The target is the bacterial LexA repressor.

Target sequence: MGRTPAGQTRKRIYEFVRRRLLEGTPPTVREVQQAFGFRAVQTAREHLEALVREGLLAKAPGRARGYYLPPAATPVPTRLVPLVGRVQAGQLTAAIESPEGYLALRSRRPERELFALRVRGDSMSGAGILDGDIVVVRRQRTAEDGEIVVALVGDEATVKRLRRRGRRVELRPENPAFDTIVVAAEEVTILGKVIEVHRYLEHLPLIPAP

Starting minibinder: NPEEKNYSPEEIRRILEIFKETFEDLRRQVRDAIESGAATPEYMRDKGEFGEKLLPLYPAMLGIFYRQWLRNQ

This is the structural model for those sequences.
């Protein structure tokens, strides 16, 4: 192979790797060496490592077929997050399947992990969560002390800060005008952890569901 | 009940705009992934599933808005 400027060679290596990745056959360093006729495998490695440093490729360490295209500098994915209505005991799945509508929100979390609720009342105002806010909740059955959760007590969901006290659970408001709810641990069901708060000063952009 | 809600013209415009933006975002993501080689089978399945969830919402919401318009004549 005749002499080619290093930038032109590296571009051709990138296109070869890109094509192989698109076909689902990630190349090894040796396959790049063979495709471009390099005498030493280290020459191919140096080009591939330069492409990684330049951000055109990424590498999963410890894998022979570990070169991949970095996630394109694409925006965070859009998720259709269901805005659920009233949630009663044992009914979270049903509420998610028949939501008030969907919010199109950016998140890298899997869509099935997420739901949203409208906050009613002022019990969390000291934590910056106001009446009418939309909270995004990650579905989980447990939470750590100090986390803000959505919990079912009786037949109604509530947003509170969680604190365990032996056999009892405290659901603490962030507003001194409201009383802490103290219940036996078996009387509370954690629906998930509040991970985001969204406040819409104009119309809520809710895509209606049939 | 979305069928019983009266949407303002501004709400309808906003909802349709959000849907359009979401659909165009999906289109761009798929195109860019194919062109960059980031379109793995898993990625394409996830985008296909998202599209299958997204697209039926459009005719459903148009139906809701049309029936509201009829009620208000």
């Amino acid at each position: 192979m005749g002499r080619t400027p290093a930038g032109q060679t590296r571009k051709r290596i990138y296109e070869f790797v890109r094509r192989r990745l698109l076909e689902g056959t990630p190349p090894t360093v040796r396959e790049v060496q063979q495709a471009f006729g390099f005498r030493a495998v280290q020459t191919a490695r140096e080009h591939l490592e330069a492409l990684v440093r330049e951000g055109l490729l990424a590498k999963a360490p410890g894998r022979a077929r570990g070169y991949y295209l970095p996630p394109a500098a694409t925006p965070v994915p859009t998720r259709l997050v269901p805005l659920v209505g009233r949630v009663q005991a044992g009914q979270l799945t049903a509420a998610i399947e028949s939501p008030e509508g969907y919010l199109a929100l950016r998140s890298r979390r899997p869509e099935r992990e997420l739901f949203a609720l409208r906050v009613r009342g002022d019990s969390m105002s000291g934590a910056g969560i106001l009446d009418g806010d939309i909270v995004v909740v990650r579905r989980q059955r447990t939470a750590e002390d100090g986390e803000i959760v959505v919990a079912l007590v009786g037949d109604e969901a509530t947003v509170k800060r969680l604190r365990r006290r032996g056999r009892r659970v405290e659901l603490r408001p962030e507003n001194p005008a409201f009383d802490t709810i103290v219940v036996a641990a078996e009387e509370v069901t954690i629906l998930g952890k509040v991970i985001e708060v969204h406040r819409y000063l104009e119309h809520l952009p809710l895509i209606p569901a049939p | 009940n979305p069928e019983e809600k009266n949407y303002s013209p501004e709400e309808i415009r906003r909802i349709l705009e959000i849907f359009k933006e979401t659909f165009e975002d999906l289109r761009r993501q798929v195109r860019d992934a194919i062109e960059s080689g980031a379109a793995t089978p898993e990625y394409m399945r996830d985008k296909g599933e998202f599209g299958e969830k997204l697209l039926p919402l459009y005719p459903a919401m148009l139906g809701i808005f049309y029936r509201q318009w009829l009620r208000n004549q």

Every structure here, and every gain, loss or tie in binding, is a computed estimate rather than a measurement.

## Step 1: D32H

Binder D32, in helix 1, has no steady contact with the target. As long as D32H is included, the binder is predicted to outbind the starting design, so this variant becomes the parent.

H32 packs on target L21, which a ring may suit better than a carboxylate does. The binder also shifts, adding a salt bridge from its R14 to target E202 and packing its I15 on target L206 and I207, so the benefit may be indirect.

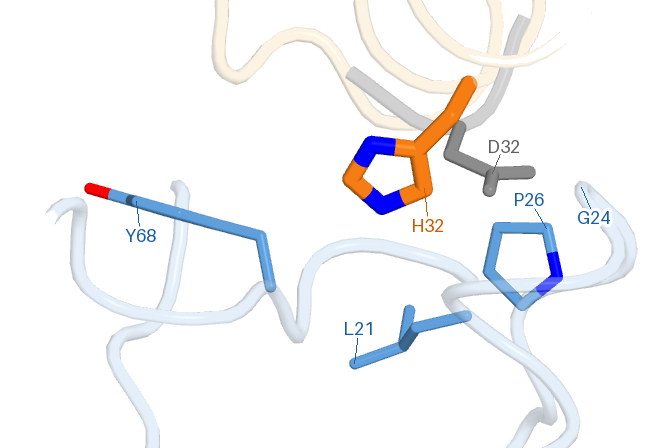
D32H near target L21, G24, P26 and Y68, with the old side chain gray, the new one orange and target residues blue. Each close-up shows one of several predicted models, with close polar atoms joined by dashes; the text follows the consensus of the predictions, so the two can differ.

## Step 2: I18T, G48R, P56K, M61N

Binder I18 packs on target P205 and I207, and M61 on target P208, while G48 and P56 make no steady contact. With these four mutations, the predicted hold on the target tightens, and all are carried forward.

T18 keeps the I207 contact, and R48 and K56 stay uninvolved. N61 still packs on P208 and adds a hydrogen bond to its backbone. That bond may help, as may removing glycine and proline from helix 2, but the effects cannot be separated. The pose shifts again, and H32 leaves target L21.

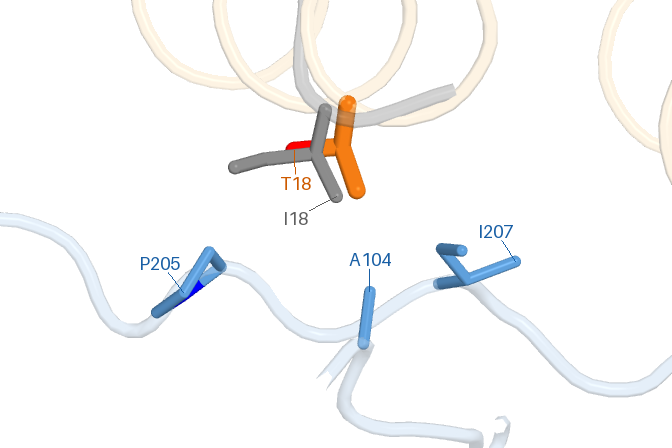
I18T beside target A104, P205 and I207.

## Step 3: D25L, L57W

Binder D25 hydrogen-bonds to target T78 and forms a salt bridge with target R106. Binder L57 packs on target Y102 and P210. The pair is predicted to be highly unfavorable for binding, and the parent stays.

No reliable pose emerges. Leucine cannot make aspartate's polar bonds, and tryptophan may be too large for the space at 57. Either could be responsible.

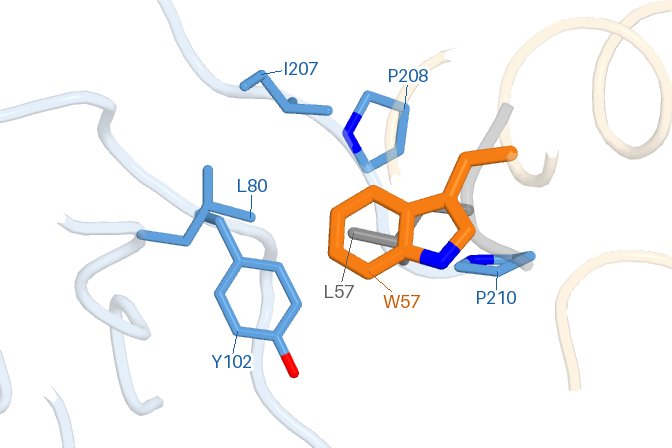
L57W among target L80, Y102, I207, P208 and P210.

## Step 4: F19M, F50K

Binder F19 packs on target I207, and F50 on target R79, L80 and E111. With both mutations included, the binder is expected to fall far short of the parent, and neither is kept.

The model cannot place this variant with confidence. Two aromatic rings disappear at once, and lysine may put a positive charge uncomfortably near target R79.

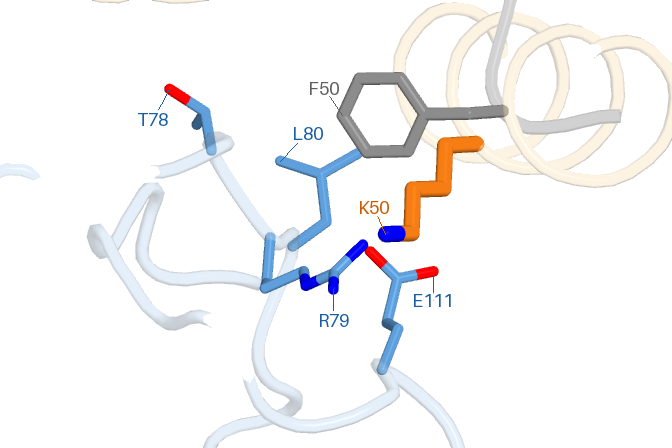
F50K overlaid on the parent's pose, by target T78, R79, L80 and E111.

## Step 5: F19M, D25Q

Binder F19 again starts on target I207, and D25 on target T78 and R106. With F19M and D25Q, the modelled hold loosens sharply, so both are dropped.

M19 still reaches I207, but in the shifted pose Q25 only grazes T78 and R106. The lost salt bridge is a plausible cause, since both replacements of D25 remove its charge. F19M, however, also appears in two large losses.

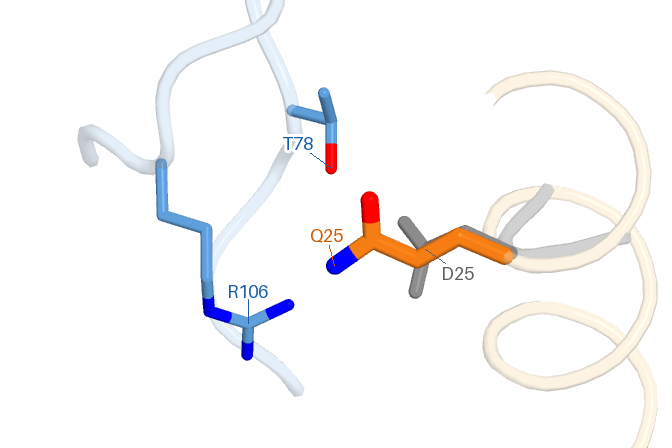
D25Q beside target T78 and R106.

## Step 6: K47Q, I64K

Binder K47 lies near the like charge of target R79, and I64 packs on target P210. Together the mutations are computed to be favorable for binding, and this variant is the new parent.

Q47 packs on target P77 and hydrogen-bonds to the backbone of T78, probably trading repulsion for attraction. K64 keeps the P210 contact and adds a bond to the backbone of target A209. As the pose shifts, binder Q29 also engages target T78 and R106. Either mutation could supply the gain.

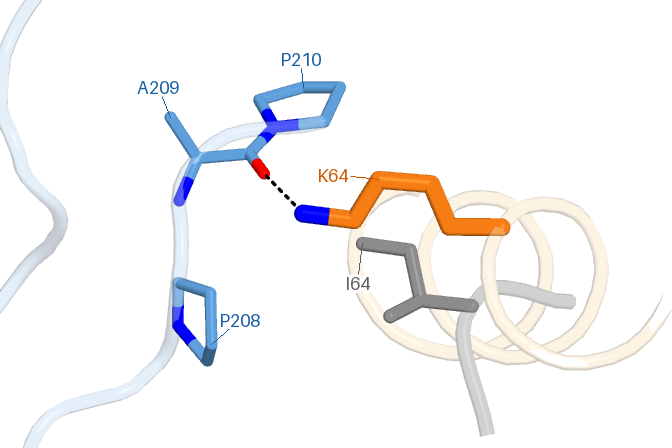
I64K beside target P208, A209 and P210.

## Step 7: Y7V, Q29V, K53R, N61D

Binder Y7 brushes target P208, while N61 packs on it and bonds to its backbone. Binder Q29 engages target T78 and R106, and K53 packs on target L80 and pairs with E111. Carrying all four mutations, the binder is predicted to underperform the parent badly, and the set is discarded.

No dependable pose is found. Valine cannot reproduce Q29's hydrogen bond, and aspartate cannot donate one as N61 can, but the cause remains unassigned.

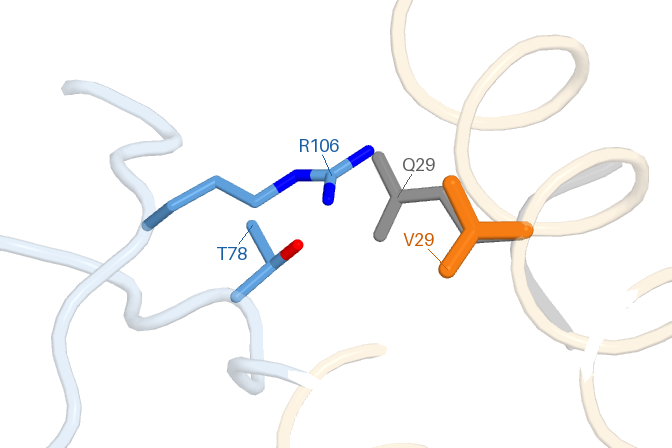
Q29V overlaid on the parent's pose, by target T78 and R106.

## Step 8: N61Y, K64A

Binder N61 and K64 pack on target P208 and P210 and bond to the backbone of P208 and A209. With N61Y and K64A, the predicted hold loosens greatly, and the parent stands.

Y61 packs on P208 and bonds to the A209 backbone, but A64 makes no steady contact. Binder A60 also leaves P210, and L57 loses target Y102 and I207. Alanine may be too short to hold the target's C-terminal tail, or tyrosine may displace it.

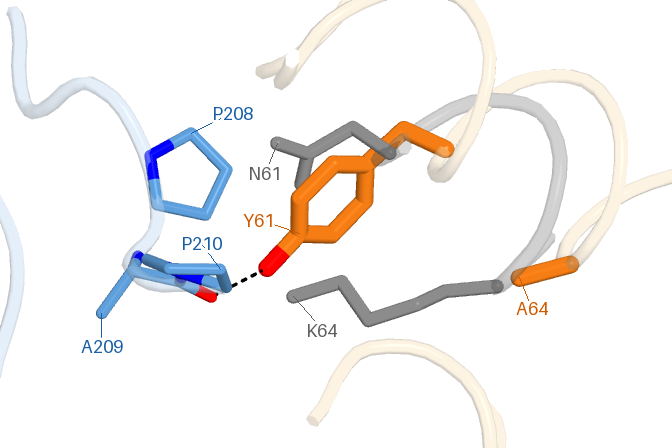
N61Y and K64A along target P208, A209 and P210.

## Step 9: S36G

Binder S36, at the end of helix 1, just grazes target R18. S36G is predicted to be neutral for binding and is not adopted.

G36 hydrogen-bonds to target R18 through its backbone, suggesting that the serine side chain contributes little.

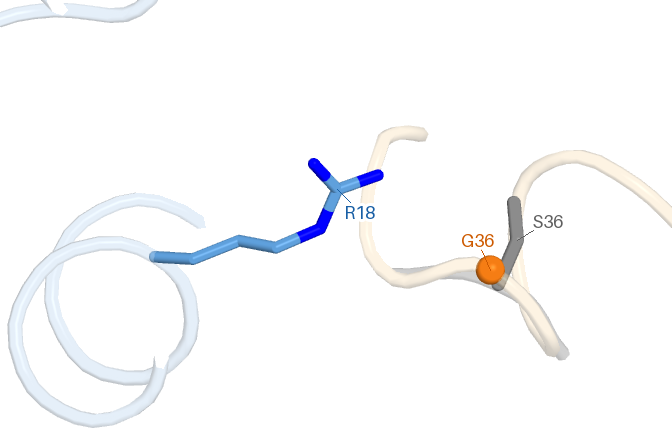
S36G near target R18.

## Step 10: H32E, A60E

Binder H32 now has no steady partner, and A60 packs on target P210. With both mutations included, the binder is expected to track the parent closely, and the parent is retained.

E32 is likewise unengaged, and E60 still packs on P210. Histidine at 32 appears dispensable in this pose.

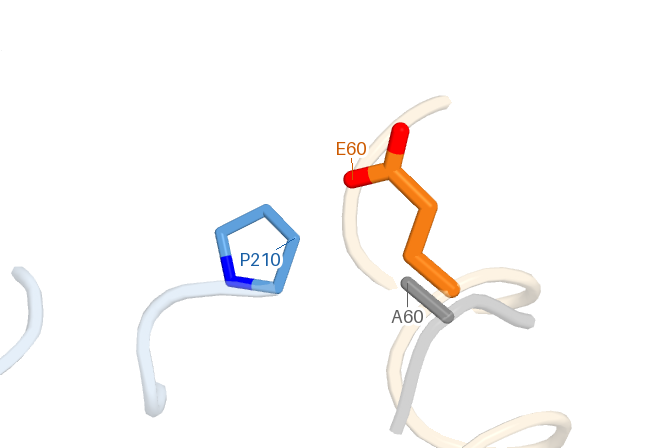
A60E beside target P210.

## Step 11: I15M, K64R

Binder I15 packs on target P208, while K64 bonds to the target's A209 backbone and packs on P210. With I15M and K64R, the computed hold loosens, so neither is kept.

M15 stays on P208. R64 preserves the hydrogen bond but loses the P210 packing. This suggests that the packing matters, although methionine may share the blame.

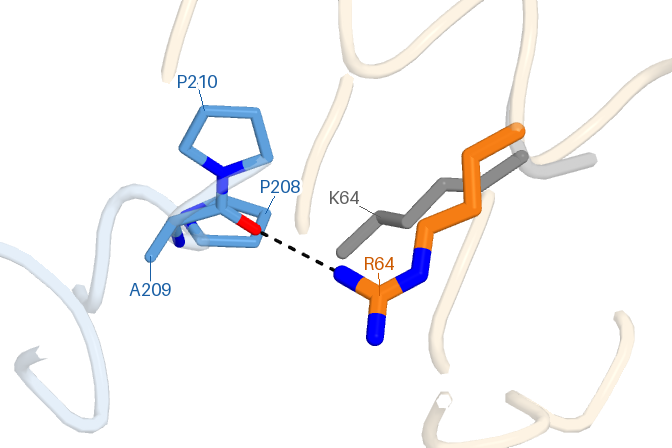
K64R beside target P208, A209 and P210.

## Step 12: Y7I, G37M, Y43Q, K64G

Binder Y7 lightly touches target P208, and G37 does the same at target R18 and L22. Binder Y43 covers target P75, V76 and P77, and K64 holds target A209 and P210. The combination is predicted to be strongly unfavorable for binding and is set aside.

The model settles on no convincing pose. Removing Y43's ring and K64's whole side chain plausibly weakens both ends of the interface.

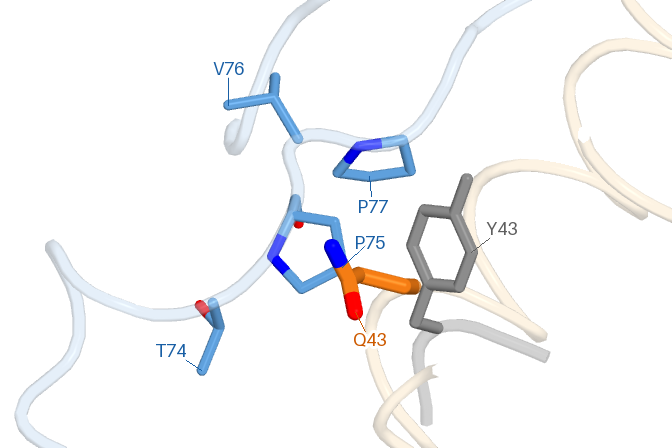
Y43Q overlaid on the parent's pose, by target T74, P75, V76 and P77.

## Step 13: N61F, K64M

Binder N61 and K64 provide packing and two backbone hydrogen bonds along target P208 to P210. As long as both mutations are included, predicted binding stays near the parent's, and the parent remains.

Both bonds vanish, but F61 packs on P208, M64 packs on P210, and binder F19 gains contact with P208. Nonpolar contact can apparently stand in for the bonds. Unlike the variants in steps 8 and 11, this one keeps position 64 against P210.

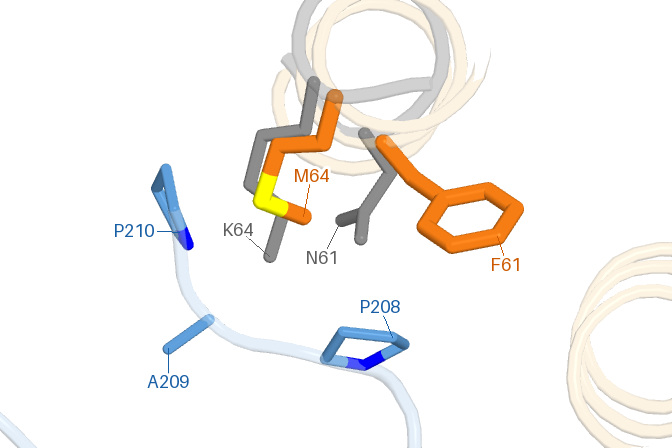
N61F and K64M along target P208, A209 and P210.

## Step 14: A60E

Binder A60 packs on target P210. With A60E alone, the modelled hold is essentially unchanged, and alanine stays.

E60 keeps the contact, as in step 10. Probably only the base of the side chain is needed, leaving the charge free to face solvent.

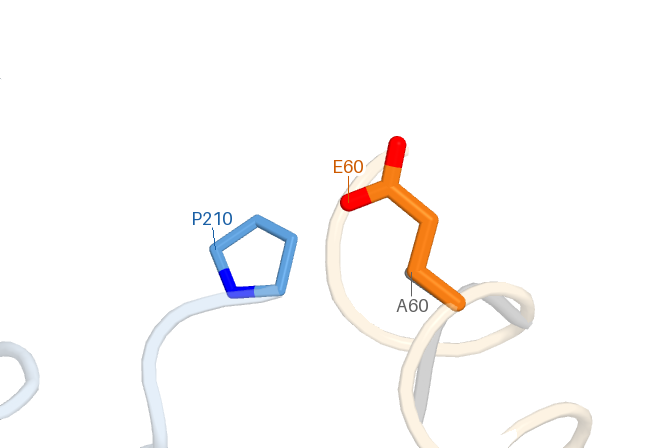
A60E next to target P210.

## Step 15: S36A

Binder S36 makes only glancing contact with target R18. S36A is computed to be neutral for binding and is not carried forward.

Like glycine, A36 bonds to target R18 through its backbone. The three small residues seem interchangeable here.

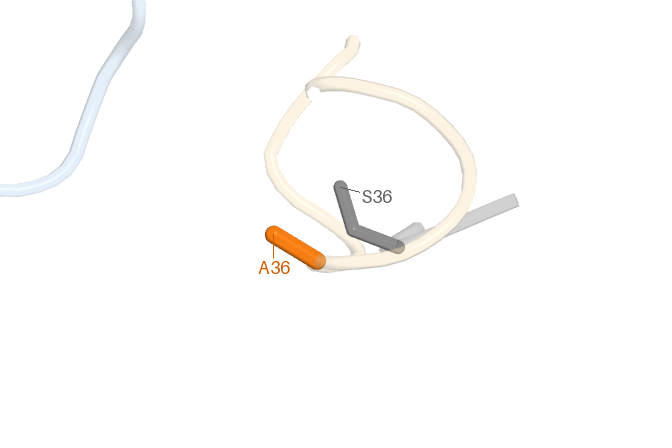
S36A, with no target residue near enough to be drawn.

## Step 16: F50E

Binder F50 packs on target T78, R79, L80 and A104. With F50E included, the binder is predicted to track the parent closely, so the parent is unchanged.

E50 gives up that packing and sits near the like charge of target E111, but it hydrogen-bonds to the L80 backbone. Binder T22 and Q47 gain packing on target I207 and T78, respectively. These additions may offset the loss, so a ring at 50 appears optional.

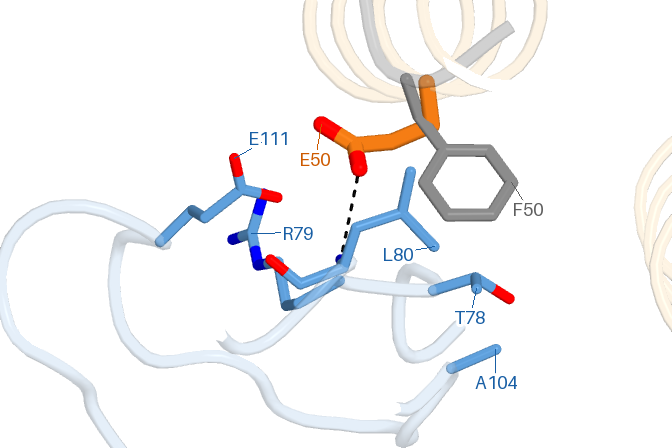
F50E among target T78, R79, L80, A104 and E111.

## Step 17: P2E, P9D, T18F, N61M

Binder P2 and P9 have no steady target contact. Binder T18 packs on target P205, and N61 packs on and bonds to target P208. With these mutations, the predicted hold loosens markedly, and none is kept.

E2 and D9 stay unengaged, F18 spreads over target P205, L206 and I207, and M61 keeps only its packing. The contacts do not explain so large a drop, since step 13 tolerates losing the same bond.

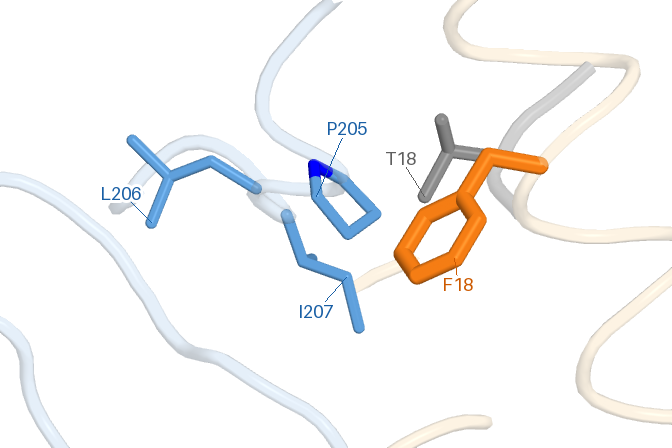
T18F against target P205, L206 and I207.

## Step 18: G37S, A38E, A39L, F50W

In the binder's loop, G37 brushes target R18 and L22, A38 packs on target P75, and A39 grazes L22. Binder F50 rests on target T78, R79, L80 and A104. The set is predicted to be very unfavorable for binding and is rejected.

S37 and L39 make no steady contact, and E38 leaves P75. W50 packs on and bonds to target E111 instead of its former partners. The pose shifts, and binder K64 loses its packing on target P210. A distorted loop or an oversized ring could be responsible.

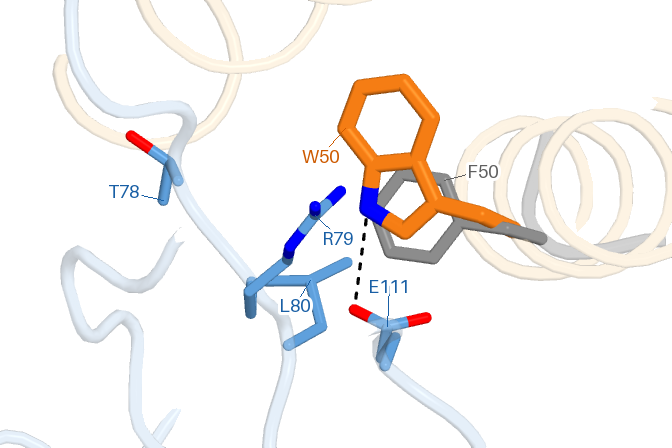
F50W near target T78, R79, L80 and E111.

## What LexA wants from a binder

The best design comes from step 6 and carries I18T, D32H, K47Q, G48R, P56K, M61N and I64K. It is predicted to bind far better than the starting design, with a confidently modelled interface.

Final sequence: NPEEKNYSPEEIRRILETFKETFEDLRRQVRHAIESGAATPEYMRDQREFGEKLLKLYPANLGKFYRQWLRNQ

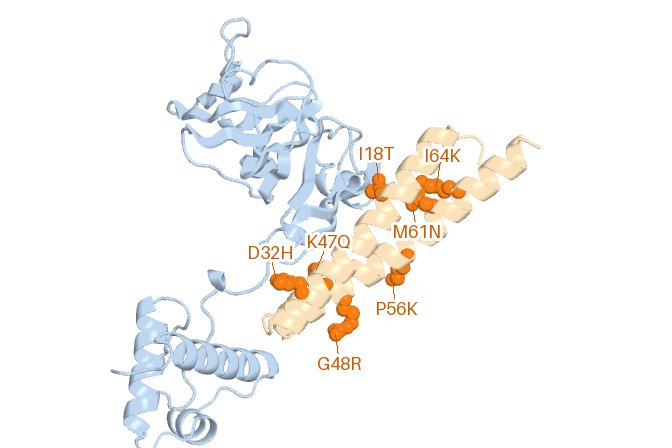
The final complex, with the target pale blue, the binder pale orange and the mutated side chains as orange spheres.

The predictions favor a binder that holds two stretches of the target. Along the proline-rich tail, P205 to P210, binder I15, T18, F19, L57 and A60 supply mostly nonpolar packing. Position 61 should cover P208, and position 64 needs a side chain that lies against P210. Asparagine with lysine, or phenylalanine with methionine, serves about equally.

Along target P75 to L80, the predictions favor binder A38 and Y43 on the P75 end, and uncharged hydrogen-bonding glutamines at 29 and 47 by T78. Binder D46 and K53 complement the charges of target R79 and E111. Position 50 accepts either phenylalanine's packing or glutamate's backbone bond, while 32, 36 and 60 tolerate the substitutions tried on the final design.

The changes to avoid are less certain, because every predicted loss involves several mutations. The predictions caution against placing a positive charge near target R79, removing binder D25's charge or the rings at 19 and 43, putting bulky aromatics at 18 or 57, and breaking the packing between binder position 64 and target P210.